User: My target is the nitrogen fixation protein NifU from Acetobacter, or possibly one domain of it, and I have a 91-residue minibinder.

Target sequence: MTHTGDVAALYDELIVGRSRQPQFNGHLENPQATGEGRNPLCGDKTRVEIGVEEYHISAVRHVTRGCAICLAAADLMAERVTGLKKAEALTVAQKFSAMLVGDESHSSSGTEETELGILTIFSPLQSHRARIRCAELPWVALKEALSHVDI

Starting binder: MSFEERLARLFRRVEEEASEENLERLARAIKGHNLKAFEYFAERLSARDYANYAIMKYFPKLEAELYEKLARAIMKVFDENYEEYMRRKRQ

Co-folded model of the target and the binder:
């Protein structure tokens, strides 16, 4: 059984590193669509821009203001969904949310775990529900952006 | 009195009345108890990250509205101590 009460695991090198030096932070020159997510309780916000080529997400960038978890989640989301079709990205979003709320007892196929990949590093948030919003905020922005494209 | 007992007492005061005074007393006790955590976050991250860490560590079931009130108090205490800490570190 995974020990999920140790909050220190959330602040290890990967999350700290991505929050301090994101690889997908910034703007696209000609984005196909944009979306935003805001947390009015703590002031976190993220803006997501997507590019689309040949029916897939060709690029993702974000501008995120918030805690280290929100920043890292935005950057890793951008990495994970670049190259996916819209439906595939939305499936990853659904599975990510399910992991955070504790629906992991559901029998999973190998495809579910493969589809999340590096995003599984956020699984300790299952024990700290007050902060799940931090990791989900970028996906709110992505879903809004995707709602404006027909792919 | 152990830290855990002091923490529980200060938190009960906050549950009874979430005043700025009660919240800041609790925040100062948290920082004073674990200076290494304060130093870690001061050098690498932010006041918000420190507050999130501290609340997740000591009050994992805290409800959302009280969470934000305590987080703000912890951030205030962090900010009051940050400049002096960084100044002393550079010396």
């Amino acid at each position: 059984m995974t020990h999920t009460g140790d909050v220190a695991a959330l602040y290890d090198e990967l999350i700290v590193g991505r929050s301090r030096q994101p690889q997908f932070n910034g703007h696209l020159e000609n984005p196909q669509a944009t979306g935003e997510g805001r947390n009015p309780l703590c002031g976190d916000k993220t803006r997501v821009e997507i590019g689309v080529e040949e029916y897939h997400i060709s690029a993702v960038r974000h501008v995120t203001r918030g805690c280290a978890i929100c920043l890292a989640a935005a950057d890793l989301m951008a990495e994970r969904v670049t190259g996916l079709k819209k439906a595939e990205a939305l499936t990853v979003a659904q599975k990510f949310s399910a992991m955070l709320v504790g629906d992991e007892s559901h029998s999973s196929s190998g495809t579910e775990e493969t589809e999340l990949g590096i995003l599984t590093i956020f699984s300790p948030l299952q024990s700290h529900r007050a902060r799940i919003r931090c990791a989900e905020l970028p996906w709110v922005a992505l879903k809004e952006a995707l709602s404006h494209v027909d792919i | 009195m152990s830290f855990e007992e002091r923490l529980a007492r200060l938190f009960r005061r906050v549950e009874e009345e979430a005043s700025e005074e009660n919240l800041e007393r609790l925040a100062r006790a948290i920082k004073g108890h674990n200076l290494k955590a304060f130093e870690y976050f001061a050098e690498r991250l932010s006041a918000r990250d420190y507050a999130n860490y501290a609340i997740m560590k000591y009050f994992p079931k805290l409800e959302a509205e009280l969470y934000e009130k305590l987080a703000r108090a912890i951030m205030k205490v962090f900010d009051e101590n940050y400049e002096e800490y960084m100044r002393r570190k550079r010396q």

Where does the binder sit?

Advisor: The site on NifU combines helical residues, including V7, V16 and A68, with loop residues such as Y11, L41, C42, C67 and R131. The binder faces them with its third, fourth and fifth helices. All the structures and changes in binding here are computed, not measured.

User: Is the A37Y/Y40W mutant predicted to strengthen or weaken binding?

Advisor: It is predicted to strengthen it, and becomes the baseline. Both positions lie in the binder's third helix. A37 has no lasting contact, whereas the larger tyrosine reaches the target's H3. Y40 hydrogen-bonds to the backbone of the target's Y11, while tryptophan rests against that residue instead. Elsewhere, binder N52 gains a hydrogen bond to target R131, and binder D49 loses its packing against target C67. Added aromatic surface may explain the gain, but this mutant cannot divide the credit.

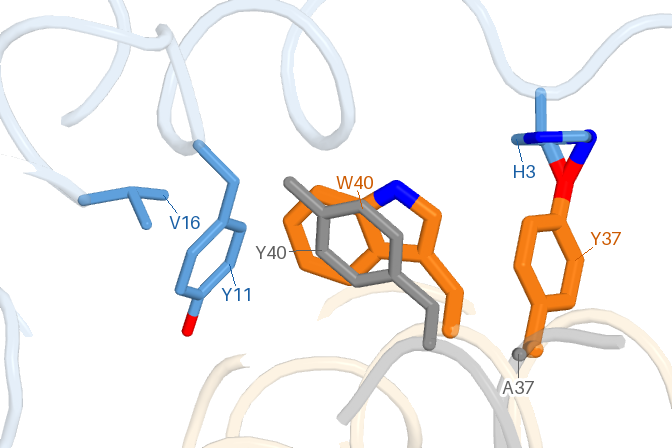
A37Y and Y40W near the target's H3, Y11 and V16, with old side chains gray, new ones orange and target residues blue. Each close-up shows one of several predicted models, with close polar atoms joined by dashes; the text goes by what most predictions agree on, which may be fewer bonds.

User: Does F41K/K57L weaken or strengthen binding?

Advisor: It weakens predicted binding greatly. F41, in the binder's third helix, lies against target Y11, while K57, in the fourth, only grazes target V7. The mutant cannot be placed reliably on NifU. Trading an aromatic partner of Y11 for a charged lysine is the likelier cause, though the mutations are not separated.

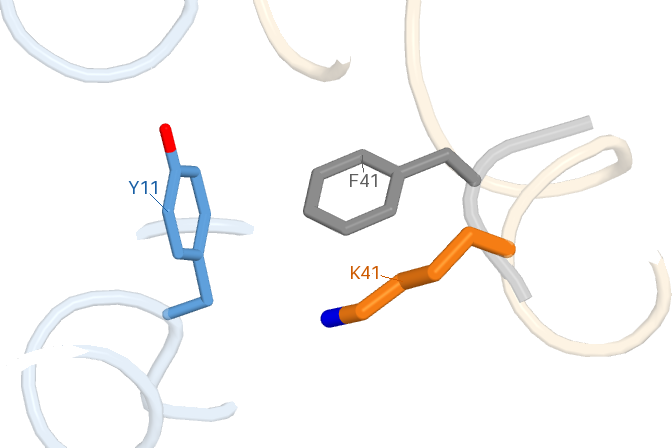
F41K beside the target's Y11, with the mutant laid onto the baseline's pose.

User: Say whether N52D hurts or helps.

Advisor: Neither; modelled binding stays about the same, and the baseline keeps asparagine. In the binder's fourth helix, N52 touches target R131 and hydrogen-bonds to it. Aspartate, nearly identical in shape, keeps the packing and forms a salt bridge. Binder R44 also gains a backbone hydrogen bond to target R20, but binder R48 now sits near the likewise positive R131, which may offset the new attractions.

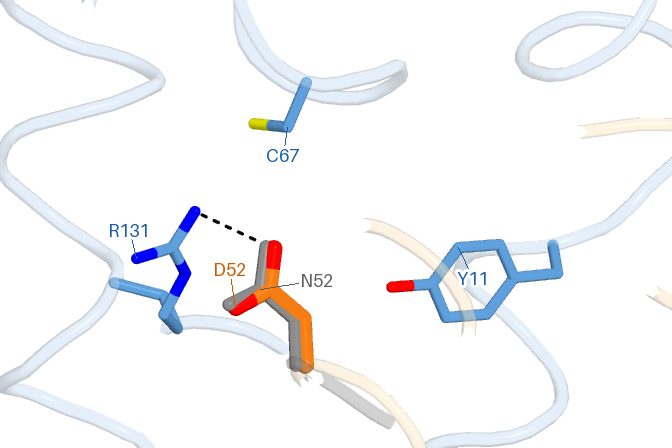
N52D with the target's Y11, C67 and R131.

User: Is L45H bad news for binding?

Advisor: Yes, the prediction is far worse. From the binder's third helix, L45 nestles against the target's Y11, V16 and A68. With histidine, no dependable bound arrangement emerges. This largely nonpolar patch probably suits leucine better than a polar ring that needs hydrogen-bond partners.

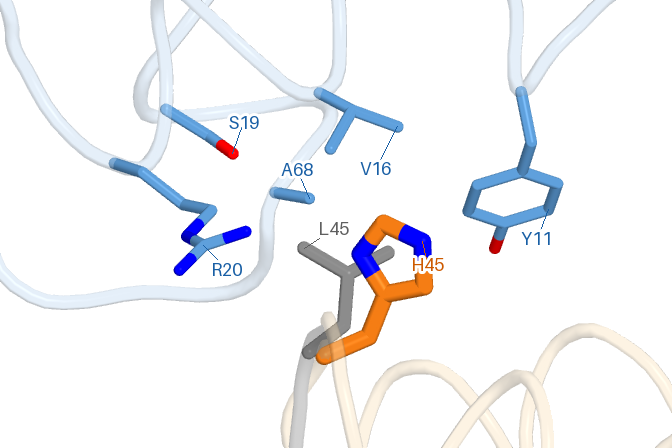
L45H superimposed on the baseline's pose, among the target's Y11, V16, S19, R20 and A68.

User: Is E68W expected to strengthen or weaken binding?

Advisor: It is expected to weaken it sharply. E68, in the binder's fifth helix, lies against the target's L41 and C42, and so does tryptophan. The differences appear elsewhere: binder Y37 gains contacts with target T4, D6 and V7, but binder W40 loses its packing with target Y11, as does binder Y67 with target A130. The bulky ring may shift the whole binder into a poorer fit.

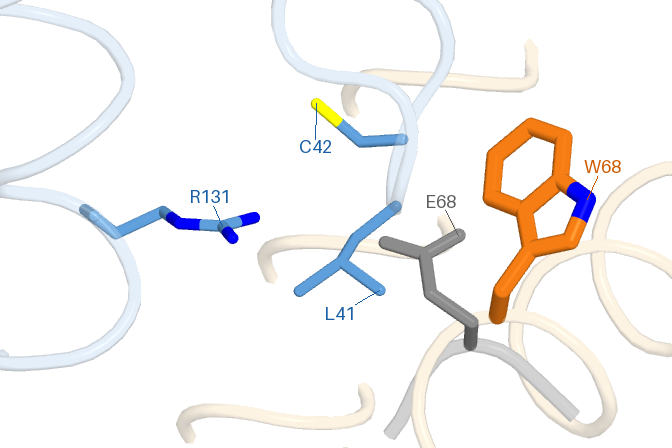
E68W with the target's L41, C42 and R131.

User: Does E17D/Y37A weaken or strengthen binding?

Advisor: Neither; predicted binding is steady, and the baseline stays as it is. Binder position 17 lies in a loop and makes no lasting target contact with either acid. Returning position 37 to alanine removes the contact with target H3 at little apparent cost. That suggests Y40W is the more useful half of the earlier pair, although E17D clouds the comparison.

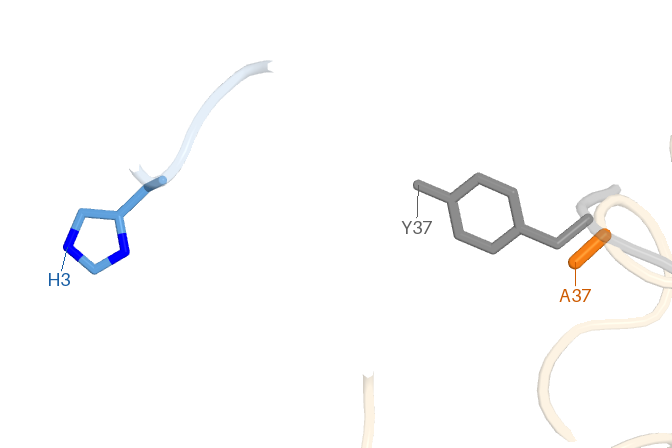
Y37A beside the target's H3.

User: Does R48H hurt or help?

Advisor: It hurts predicted binding. R48, in the binder's fourth helix, leans on target C67. Histidine keeps that contact, and binder E68 even gains a salt bridge with target R131, so the contacts do not explain the decline.

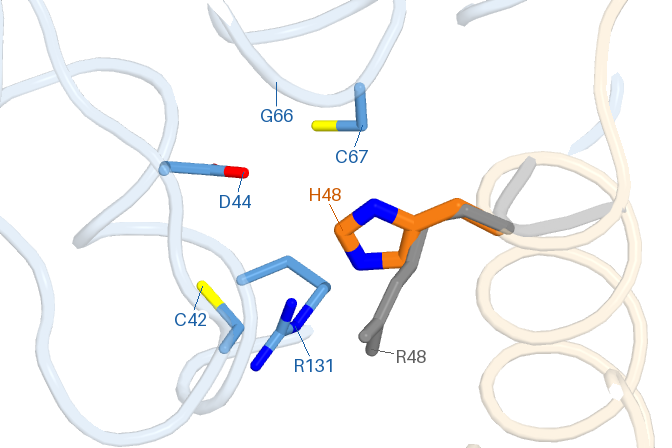
R48H among the target's C42, D44, G66, C67 and R131.

User: Is N52V bad news?

Advisor: Yes, modelled binding falls steeply. The binder's N52 packs and hydrogen-bonds with target R131, whereas the valine mutant has no trustworthy placement. Since aspartate is tolerated, the position seems to prefer a small polar side chain. Valine offers arginine no polar partner, and its branching next to the backbone is less suited to a helix.

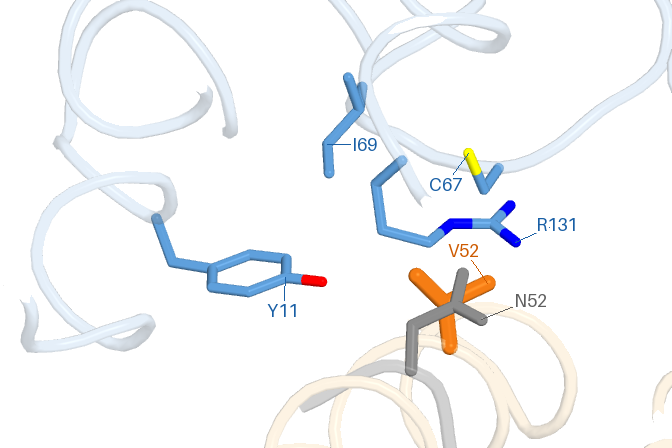
N52V with the target's Y11, C67, I69 and R131.

User: Is Y67S predicted to strengthen or weaken binding?

Advisor: It is predicted to strengthen it, and joins A37Y/Y40W in the baseline. In the binder's fifth helix, Y67 covers target A130 and R131 and hydrogen-bonds to R131. Serine gives up the packing but keeps a hydrogen bond. New contacts form between binder Y53 and target A8, binder I55 and target R131, and binder P60 and target H128. Removing the ring plausibly lets the surfaces settle closer.

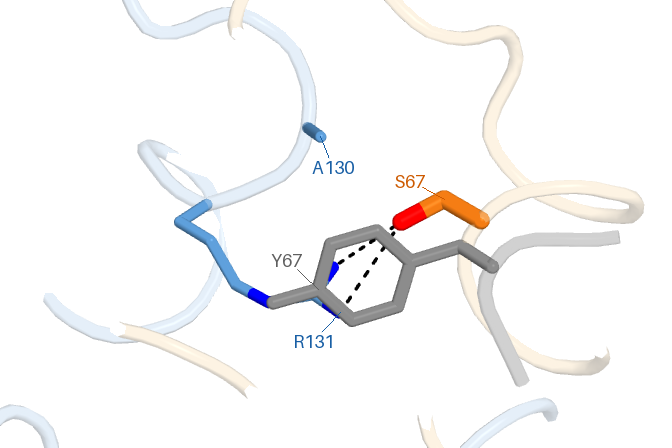
Y67S beside the target's A130 and R131.

User: Does P60L weaken or strengthen binding?

Advisor: It weakens it severely in the prediction. P60, in the loop after the binder's fourth helix, touches target H128 and shares a backbone-to-backbone hydrogen bond with target R129. With leucine, the binder's position becomes uncertain. Proline's rigidity may hold the loop in the shape these contacts require.

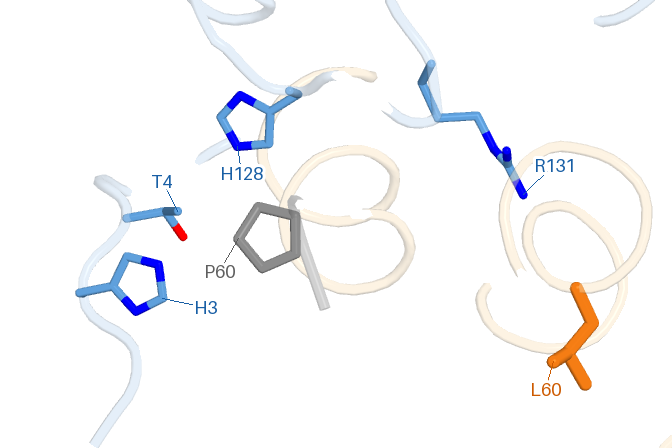
P60L laid onto the baseline's pose, with the target's H3, T4, H128 and R131.

User: Say whether D49W hurts or helps.

Advisor: It hurts predicted binding badly. D49, in the binder's fourth helix, sits against target A68 and hydrogen-bonds to its backbone. The mutant yields no convincing complex. A short carboxylate is well suited to accepting a bond from a backbone NH; tryptophan cannot do that and is probably too large for the space.

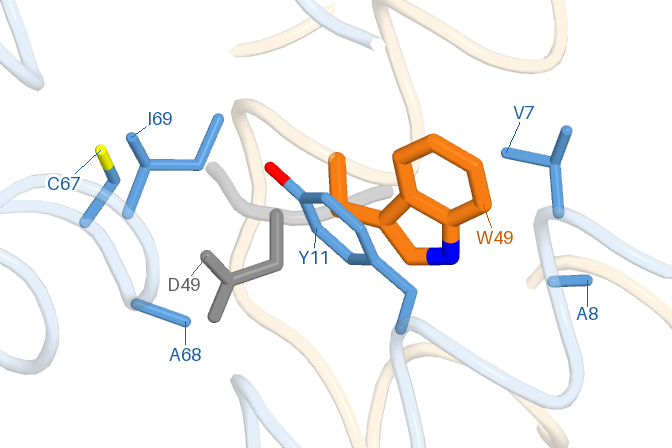
D49W among the target's V7, A8, Y11, C67, A68 and I69.

User: Is R44K/D49E bad news for binding?

Advisor: Yes, computed binding is much poorer. R44, in the binder's third helix, makes a backbone hydrogen bond to target R20, and binder D49 bonds to the backbone of target A68. Both charges are conserved, yet the mutant finds no reliable seat. Lysine could in principle keep a backbone bond, so glutamate's extra length is the stronger suspect, though neither mutation is tested alone.

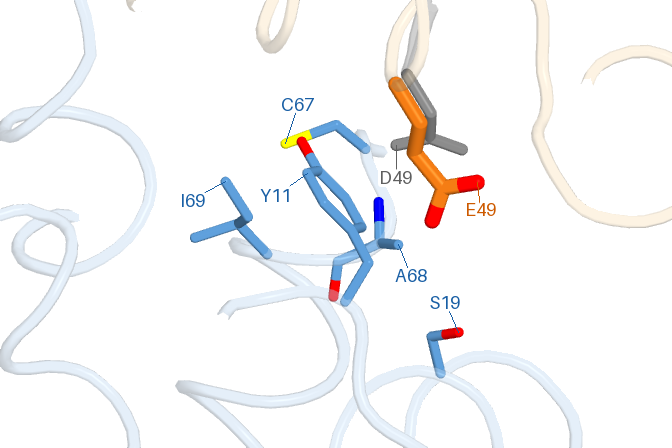
D49E superimposed on the baseline's pose, near the target's Y11, S19, C67, A68 and I69.

User: Is Y58E expected to strengthen or weaken binding?

Advisor: It is expected to weaken it greatly. Y58, in the binder's fourth helix, has no consistent target contact, so the contacts cannot explain why the mutant's placement becomes unreliable. One possibility is that the ring supports the binder's own fold in a way charged glutamate cannot.

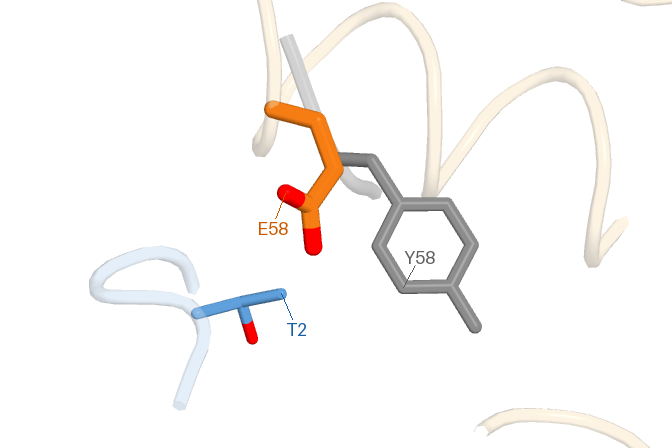
Y58E laid onto the baseline's pose, with the target's T2.

User: Does R48N weaken or strengthen binding?

Advisor: It weakens modelled binding by a wide margin. The binder's R48 lies near the positive charge of target R131, so removing its charge might seem useful. But asparagine only brushes the target's D44, G66 and C67, and binder Y53 loses contact with target A8. As histidine also does worse, arginine's reach may be worth more than the repulsion costs.

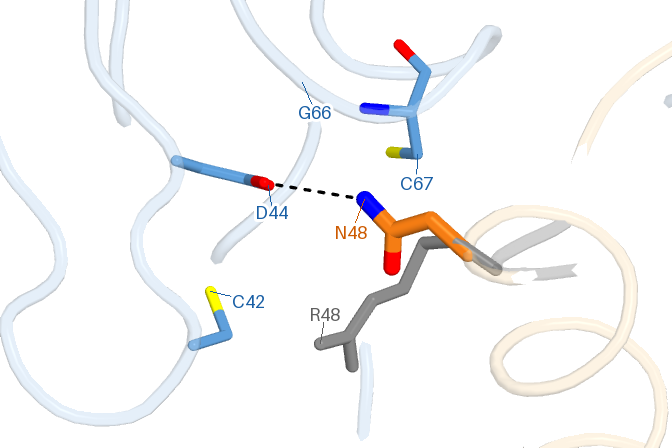
R48N among the target's C42, D44, G66 and C67.

User: Does S67N/R72A hurt or help?

Advisor: It hurts, according to the prediction. Both positions are in the binder's fifth helix. S67 hydrogen-bonds to target R131, whereas asparagine merely skims A130 and R131. R72 hydrogen-bonds to the backbone of target L41, which alanine does not reach. Binder E68 gains a salt bridge with R131, but binder I55 parts from R131, and binder P60 from target H128 and R129. Either mutation, or both, could be responsible.

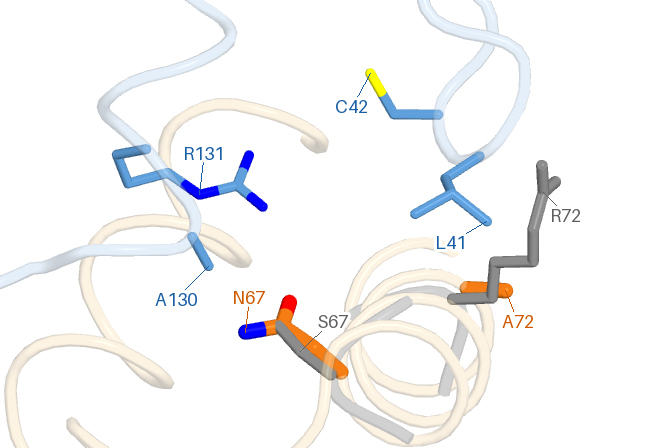
S67N and R72A with the target's L41, C42, A130 and R131.

User: Is L45Y/N52V bad news?

Advisor: Yes, predicted binding is far weaker. In the baseline, binder L45 fits against target Y11, V16 and A68, and binder N52 hydrogen-bonds to target R131. The mutant has no credible bound position. N52V alone is very damaging in an earlier baseline, so this says little about tyrosine at 45.

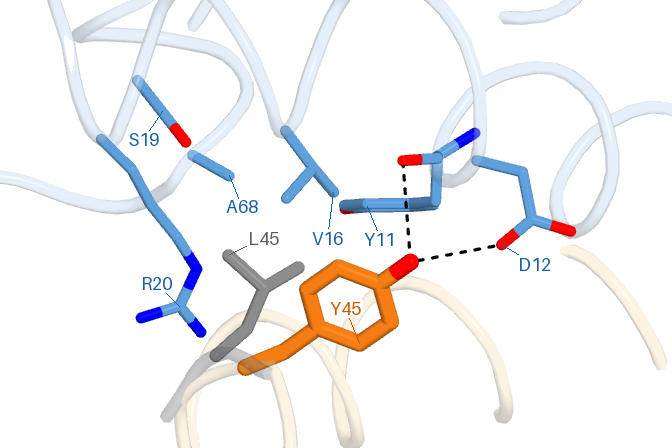
L45Y superimposed on the baseline's pose, among the target's Y11, D12, V16, S19, R20 and A68.

User: Is I55T predicted to strengthen or weaken binding?

Advisor: It is predicted to strengthen it, and enters the baseline. I55, in the binder's fourth helix, only rests against target R131, while threonine hydrogen-bonds to it. R131 also gains a backbone hydrogen bond from binder S67 and a salt bridge with binder E68, though it loses its hydrogen bond with binder N52. The backbone bond between binder P60 and target R129 goes too. A hydroxyl probably suits the charged arginine better than a purely nonpolar neighbor does.

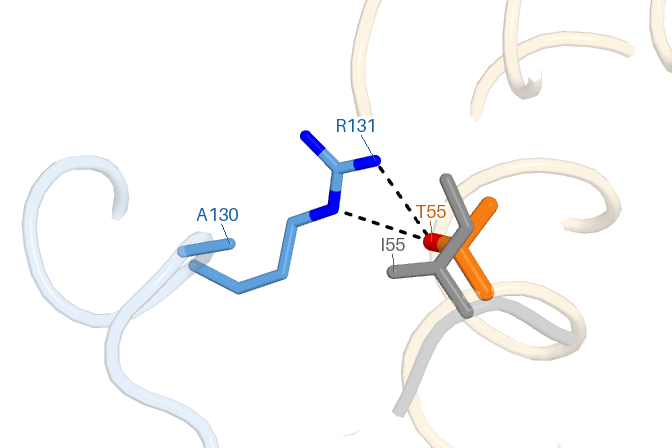
I55T beside the target's A130 and R131.

User: Which design is best overall?

Advisor: The one carrying A37Y/Y40W/I55T/Y67S. Its predicted binding is far better than the starting binder's, and its interface is modelled with confidence.

Final binder: MSFEERLARLFRRVEEEASEENLERLARAIKGHNLKYFEWFAERLSARDYANYATMKYFPKLEAELSEKLARAIMKVFDENYEEYMRRKRQ

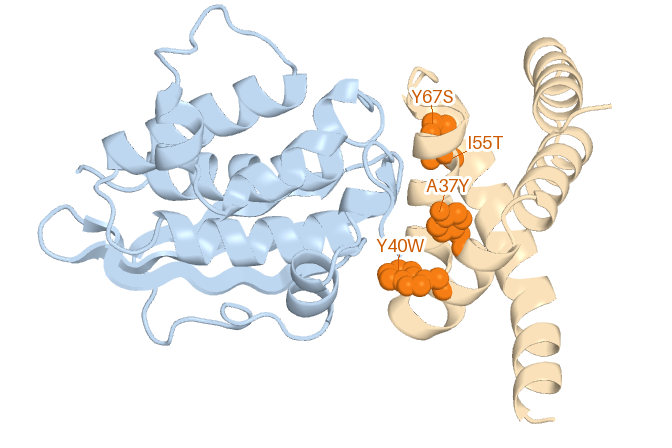
The whole final complex, with the target pale blue, the binder pale orange and the side chains that differ from the start as orange spheres.

User: What does this target want from a binder?

Advisor: Around the target's Y11, the predictions favor aromatic and nonpolar binder residues: W40, F41 and L45, the last also reaching target V16 and A68. Binder Y53 and M56 pack there too, though neither is varied, while Y37 appears dispensable. At the backbone of target A68, they favor the binder's short, acidic D49.

Around target R131, they favor small polar side chains on the binder: asparagine or aspartate at 52, threonine at 55 and serine at 67. They also favor keeping the binder's long R48 beside target C67, its E68 and perhaps R72 by target L41, its loop residue P60, and Y58 despite its lack of steady contact.

The binder changes they disfavor are histidine at 45, valine at 52, tryptophan at 49 or 68, and histidine or asparagine at 48. Lysine at 41 and glutamate at 49 are probably also best avoided, although each appears only alongside another mutation.